An isoleucine one step from the end of the target's chain stood out at this site, because the starting binder both packed against it and hydrogen-bonded to its backbone. The target was an HTH-type transcriptional regulator from an unclassified Candidatus Omnitrophota bacterium, and the binder was a 68-residue minibinder. All structures here were predicted, and all binding outcomes were computed from them rather than measured.

Target sequence: MNGKLAIAQDRFIEGISRIADTFGLNRFVIQLYALLYLRDKPLSLDEMAGALGVSKGNVSVNIRELEKWGAVRNIWVKGSRKDYYQAEPDIKKVFVNKIASAVEKRSEEISSLLDEFGRILNSANGDLNGEEEKLAATYAKKLNEIKRVRDTVVSAAGMMRKIM

Starting binder: GPTREELERSFRENIRGAIRAAQRFLEGERRAKYDPEGGRALIESARKDFKDHAFDAMLNFAALKQMQ

That isoleucine, Ile163, belonged to a nonpolar surface that included the target's Ile19, Phe23, Phe95, Val96, Ile99, Met160 and Met164, with charged residues along the border. The binder laid its second helix across this surface, while its first helix reached Met159, Lys162 and Ile163. Each trial made replacements in the current lead, the best design so far, and was compared with it.

Trial 1 changed the binder's Phe50 to Thr and Phe61 to Val, and the modelled interaction became much weaker. Phe50 had rested on the target's Met160, Ile163 and Met164, and Phe61 on Thr22 and Phe23. The variant could not be placed on the target with confidence, so its contacts were unknown. Trading both rings for small, branched side chains may have removed more packing than this design could spare.

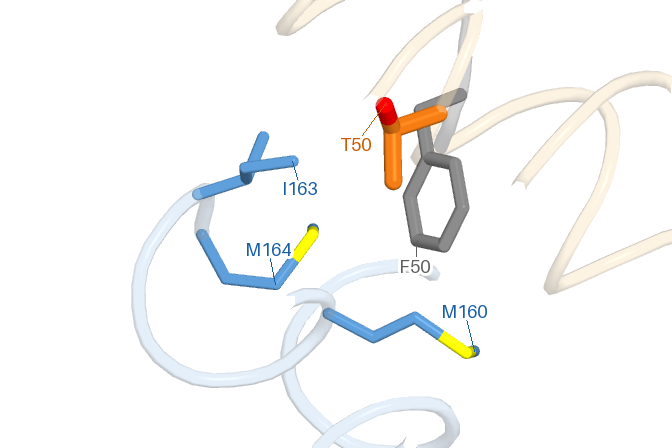
Phe50 to Thr beside Met160, Ile163 and Met164, with the old side chain in gray, the new one in orange and the target's residues in blue. In every panel, a dashed line is a polar contact in that particular model; the text goes by what most predictions agree on, which may be fewer bonds.

In trial 2, Phe25 to Leu and Lys65 to His brought a large predicted loss. Phe25, in the first helix, had covered the target's Lys162 and Ile163, while Lys65, near the end of the second, lay against Thr22. No reliable complex emerged. Leucine offers less surface than phenylalanine and histidine less reach than lysine, so either could have been responsible.

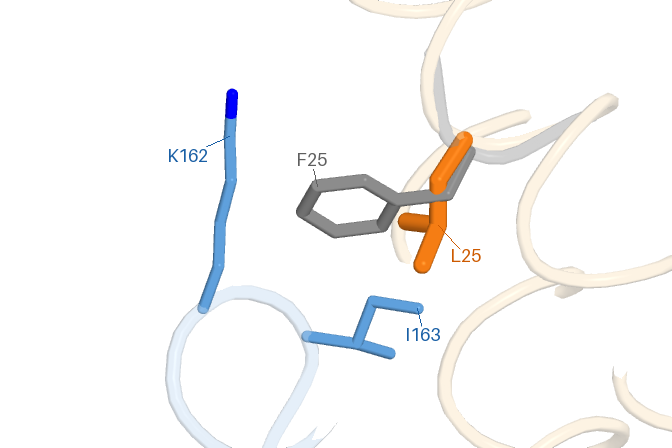
Phe25 to Leu, overlaid on the lead's pose, with the target's Lys162 and Ile163.

Trial 3 paired Ala22 to Asn with Glu29 to Arg, which weakened the modelled interaction sharply. The binder's Ala22 had only grazed the target's Met159 and Ile163, but Glu29 had formed a salt bridge with Lys162. Although the new arrangement was uncertain, arginine would be expected to turn that attraction into repulsion, and asparagine would bring a polar group close to nonpolar neighbours.

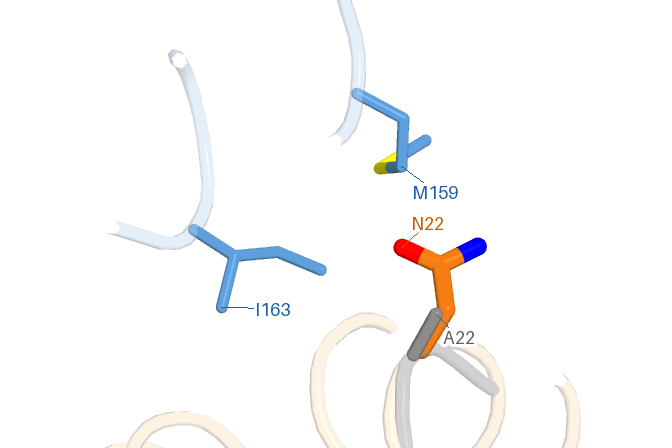
Ala22 to Asn, overlaid on the lead's pose, near the target's Met159 and Ile163.

Phe50 to Leu and Phe55 to Thr, in trial 4, gave a large predicted loss and no dependable pose. Phe55 had packed against the target's Phe95 and Lys92, whose long carbon stem makes a useful surface for a ring. Threonine would probably fall short of them, though the simultaneous change beside Met160 prevented a separate verdict.

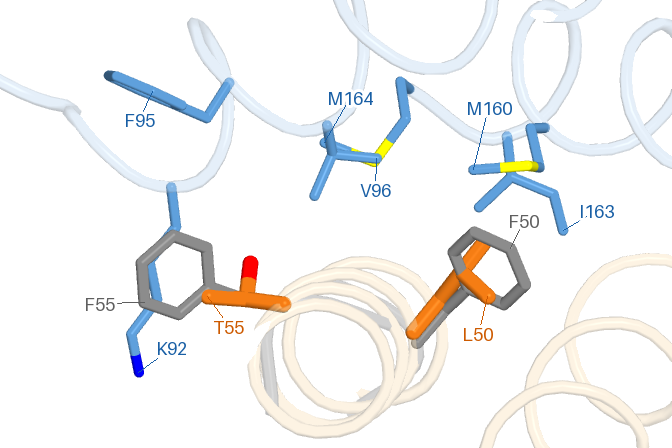
Phe50 to Leu and Phe55 to Thr, overlaid on the lead's pose, with the target's Lys92, Phe95, Met160, Ile163 and Met164.

Trial 5 combined Arg47 to His, Phe50 to Tyr and Ala62 to Ile. Predicted binding fell steeply, and the binder's placement became uncertain. Arg47 had supplied the hydrogen bond to the backbone of the target's Ile163, which the shorter histidine might not reach. Tyrosine also added a hydroxyl near the methionines, and isoleucine added bulk where Ala62 had met Ile19.

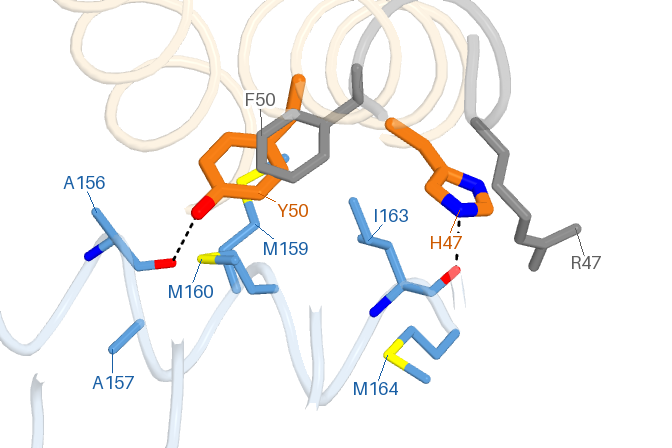
Phe50 to Tyr and Arg47 to His near the target's Met159, Met160, Ile163 and Met164.

With Ala54 to Pro and Gln66 to Met in trial 6, the modelled interaction was far weaker. Ala54 had sat against the target's Val96, and Gln66 against Arg18. There was no trustworthy complex to inspect, but proline was the likelier cause: it lacks the backbone hydrogen that a helix needs, and here it fell in the middle of the binding helix.

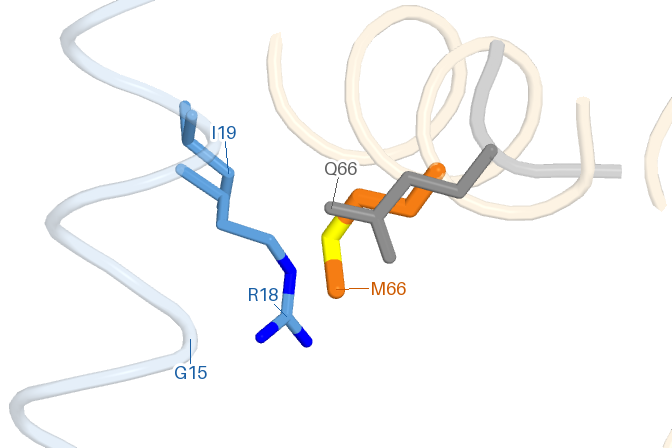
Gln66 to Met beside the target's Gly15, Arg18 and Ile19.

Trial 7 made the replacements Phe25 to Met, Arg47 to Gln and Phe50 to Tyr, for a large predicted loss. Each of the original side chains had touched the target's Ile163, so the whole grip on that residue was altered at once. With no credible pose for the variant, the individual effects could not be separated.

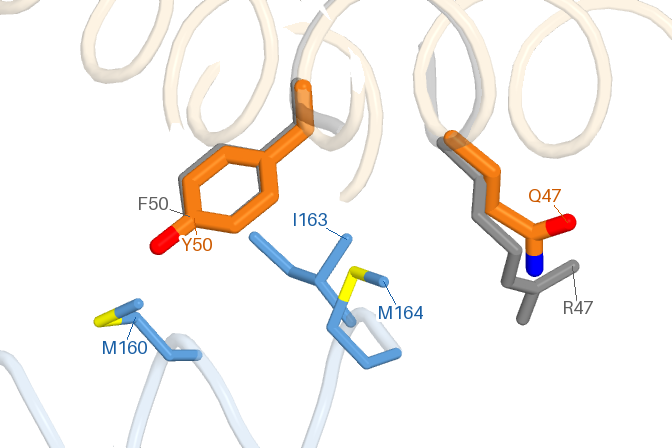
Phe50 to Tyr and Arg47 to Gln, overlaid on the lead's pose, with the target's Met160, Ile163 and Met164.

Trial 8 changed Glu29 to Val and Phe61 to Leu. The modelled interaction weakened greatly, leaving the pose unresolved. Valine could not keep the salt bridge to the target's Lys162, and leucine would fit differently against Thr22 and Phe23. As in trial 3, removing the binder's negative charge accompanied a loss, though neither trial tested it alone.

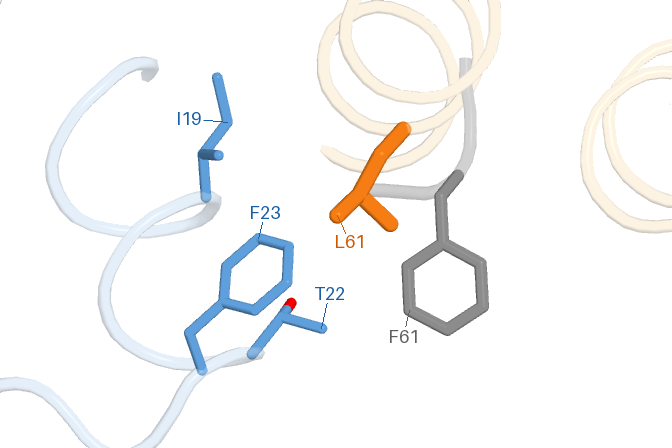
Phe61 to Leu beside the target's Ile19, Thr22 and Phe23.

Trial 9 combined Leu26 to Gln, Met58 to Ile and Asn60 to Leu, and the modelled interaction became stronger. Gln26 still touched the target's Met159, Ile58 kept the packing on Phe23, Val96 and Ile99, and position 60 had no steady target contact before or after. With the partners unchanged, the contacts did not explain the gain. Isoleucine, stiffer than methionine, may have filled the patch more snugly, and leucine favours a helix more than asparagine does. All three replacements were carried forward in the new lead.

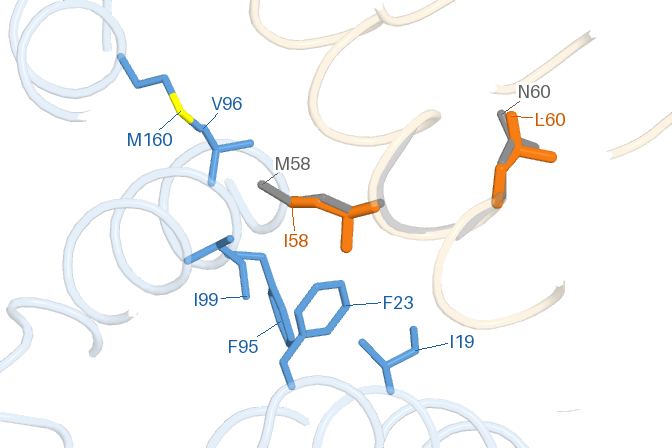
Met58 to Ile and Asn60 to Leu, with the target's Phe23, Val96, Ile99 and their neighbours.

In trial 10, Gln26 to Asp, Ile58 to Lys and Lys65 to Gln produced a large predicted loss, with no well-defined complex. Lysine at 58 would push a charge among the target's Phe23, Val96 and Ile99, and burying an unpaired charge is costly. That seemed the most plausible cause, although the side chains facing Met159 and Thr22 changed too.

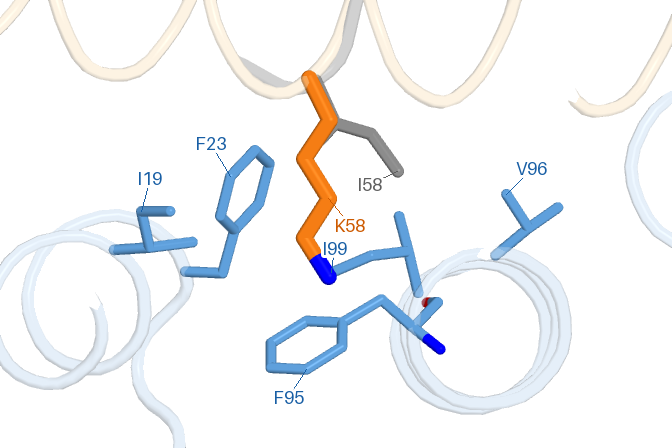
Ile58 to Lys, overlaid on the lead's pose, among the target's Phe23, Val96 and Ile99.

Trial 11 introduced Gln26 to Leu, Phe50 to His and Ile58 to Phe. The modelled interaction was much weaker and the pose doubtful. Leucine merely restored the starting residue beside the target's Met159, so suspicion fell on the others. Histidine put a polar ring against Met160 and Ile163, and phenylalanine may have been too broad for the space by Val96.

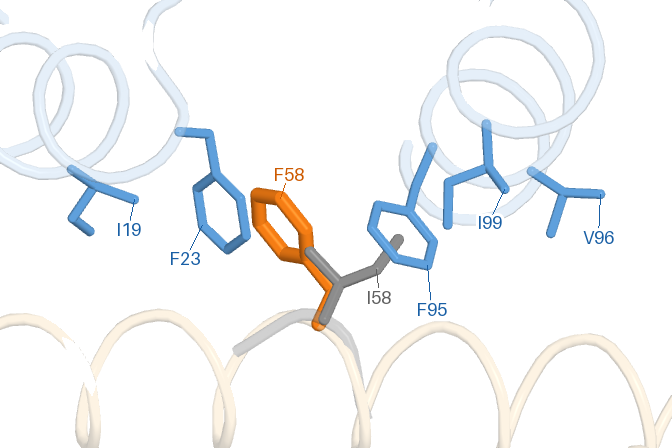
Ile58 to Phe among the target's Ile19, Phe23, Phe95, Val96 and Ile99.

A large predicted loss followed Gln26 to Tyr, Phe55 to Leu and Ile58 to Trp in trial 12. No convincing placement was found. Tryptophan might have crowded the target's Phe23, Val96 and Ile99, while leucine gave up the ring that had lain on Lys92 and Phe95. A nonpolar patch rewards a matching shape, so greater bulk need not help.

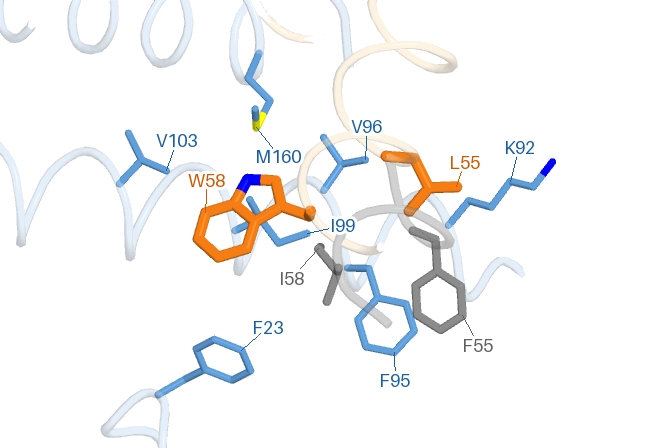
Ile58 to Trp and Phe55 to Leu near the target's Phe23, Lys92, Phe95, Val96 and Ile99.

Trial 13 changed Glu8 to Leu, Leu42 to Glu and Ala62 to Pro, and predicted binding dropped sharply. The binder's Glu8 and Leu42 had made no lasting target contact, whereas Ala62 touched the target's Thr22 in the current lead. The variant had no reliable pose. Proline may have distorted the binding helix, though the other replacements could have disturbed the binder's own fold.

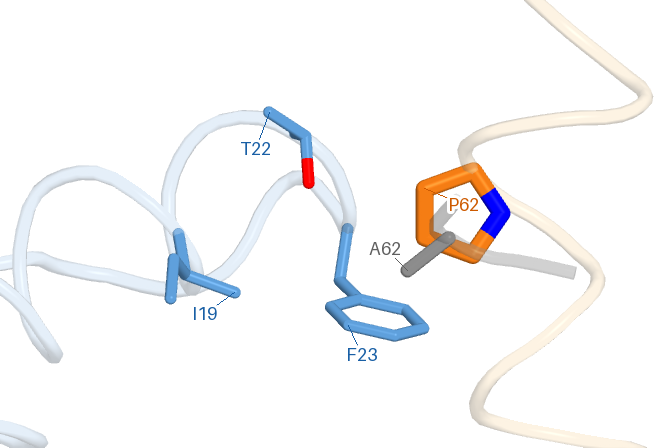
Ala62 to Pro beside the target's Ile19, Thr22 and Phe23.

Phe25 to Val and Phe50 to Trp made the modelled interaction far weaker in trial 14. Both phenylalanines had packed on the target's Ile163, and their replacements left the binder without a dependable position. Valine may have opened a gap beside Lys162, and tryptophan may have been too large to fit against Met160 and Met164.

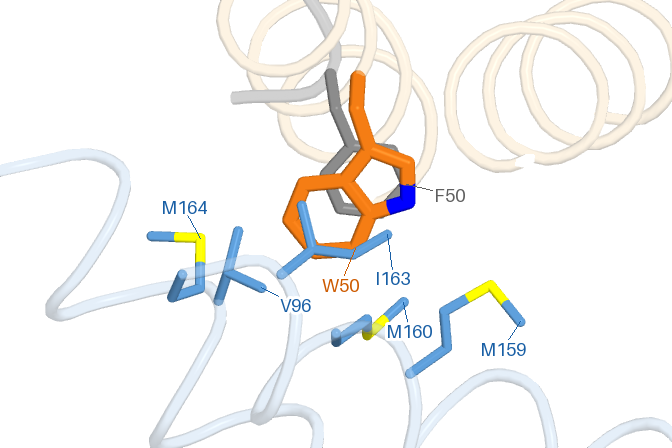
Phe50 to Trp near the target's Val96, Met160, Ile163 and Met164.

Trial 15 applied Phe50 to Thr and Phe61 to Val to the current lead. The result was a predicted gain, and both were carried forward. Thr50 kept the packing on the target's Met160, Ile163 and Met164. Val61 stayed on Phe23 but let go of Thr22, and the binder's Phe25 lost its contact with Lys162, so new partners did not account for the gain.

The same pair had caused a large predicted loss in trial 1, and the only difference was the presence of Gln26, Ile58 and Leu60. Perhaps those residues let the helix settle in a way that suited smaller side chains. An outcome therefore describes a replacement in one particular background.

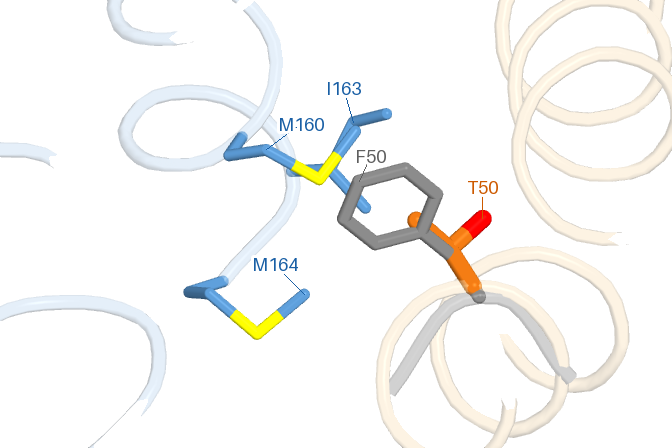
Phe50 to Thr against the target's Met160, Ile163 and Met164.

In trial 16, Ala62 to Thr and Lys65 to Ser weakened the modelled interaction greatly, and the pose became uncertain. Both original residues had touched the target's Thr22. Threonine added a branch at that spot, while serine removed the long lysine stem that had lain across it. This trial alone could not tell which mattered.

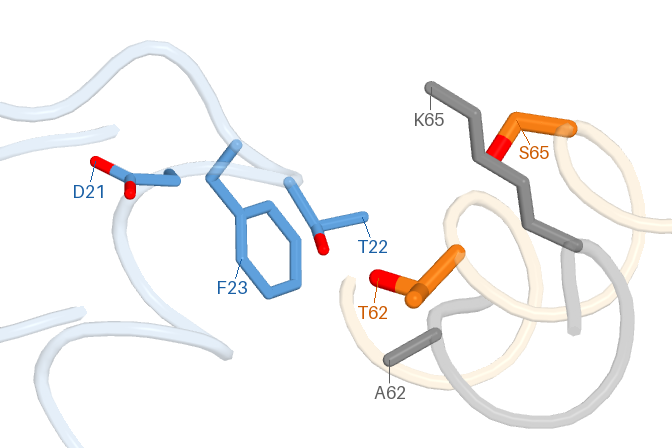
Ala62 to Thr and Lys65 to Ser near the target's Asp21, Thr22 and Phe23.

Trial 17 changed Gly1 to Ser and Thr3 to Ser, leaving the modelled interaction essentially unchanged. Both positions lay in the binder's opening loop, with no steady hold on the target before or after. A contact between the binder's Gln66 and the target's Arg18 reappeared elsewhere without a clear benefit, and the current lead was kept.

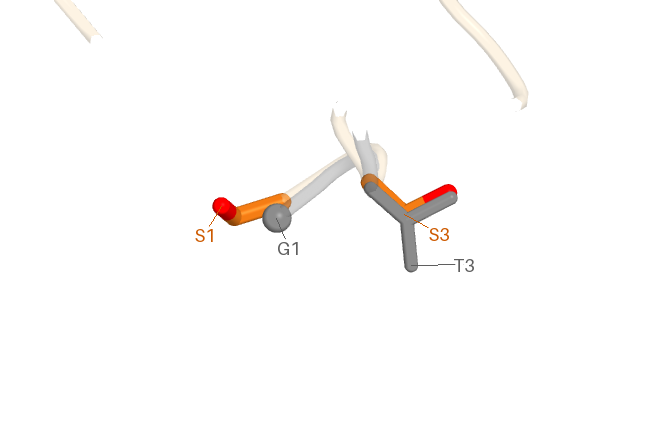
Gly1 to Ser and Thr3 to Ser, with no target residue close enough to be drawn.

Trial 18 brought together Gln26 to His, Phe55 to Tyr and Ala62 to Leu, for a large predicted loss. Gln26 had only brushed the target's Met159 in this lead. Tyrosine added a hydroxyl to the ring beside Lys92 and Phe95, and leucine may have been too bulky beside Thr22. Without a trustworthy complex, these remained guesses.

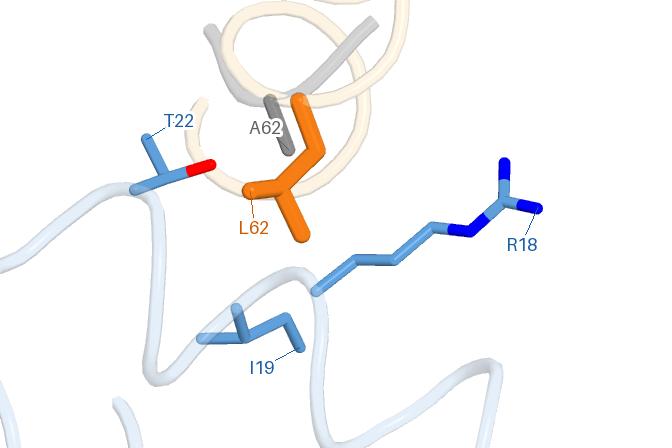
Ala62 to Leu, overlaid on the lead's pose, near the target's Arg18, Ile19 and Thr22.

Trial 19 paired Gly1 to Ser with Ala62 to Thr. The modelled interaction grew stronger, and both replacements were kept. Ser1 had no steady target contact, while Thr62 packed on the target's Arg18 and Ile19 where alanine had touched Thr22. Threonine's methyl group and hydroxyl plausibly suited this border between nonpolar and charged surface. Since Ser1 had been part of a neutral change in trial 17, Thr62 was the likelier source of the gain. Its success with Lys65 intact also pointed to Ser65 as the problem in trial 16.

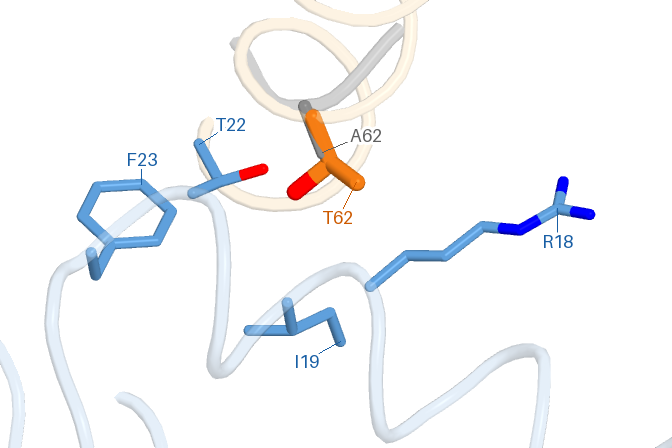
Ala62 to Thr beside the target's Arg18, Ile19, Thr22 and Phe23.

The design from trial 19 was the best overall, with a confidently modelled interface and a large predicted gain over the start. It carried Gly1 to Ser, Leu26 to Gln, Phe50 to Thr, Met58 to Ile, Asn60 to Leu, Phe61 to Val and Ala62 to Thr.

Final binder: SPTREELERSFRENIRGAIRAAQRFQEGERRAKYDPEGGRALIESARKDTKDHAFDAILLVTALKQMQ

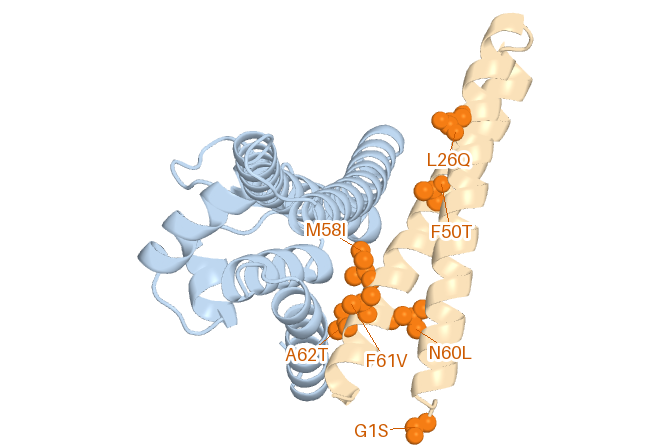
The whole final complex, with the target in pale blue, the binder in pale orange and the side chains that differ from the start as orange spheres.

For this target, the predictions favoured an unbroken helix with compact side chains along the nonpolar surface. The binder's Ile58 sat on the target's Phe23, Val96 and Ile99, supported by Ala54 on Val96 and Leu59 on Ile19. Thr50 against Met160, Ile163 and Met164 and Val61 against Phe23 were favoured as a pair, but only with Gln26, Ile58 and Leu60 present. Thr62 suited the edge at Arg18 and Ile19.

The best model also kept phenylalanines at binder positions 25 and 55, on Ile163 and on Lys92 and Phe95 respectively. Long side chains held the margins, with Arg47 bonding to the Ile163 backbone, Lys65 lying on Thr22 and Gln66 on Arg18. Charges were complementary: the binder's Glu29, Lys51 and Asp52 paired with the target's Lys162, Asp90 and Lys92, though the last two bridges were never tested.

The predictions disfavoured variants with proline in the binding helix, a charge or a large ring at 58, a different ring at 50, or bulky side chains at 62, as well as those that gave up Phe25, Glu29, Arg47, Phe55 or Lys65. Every such variant carried several replacements, so these cautions are inferences, worth retesting whenever the surrounding design changes.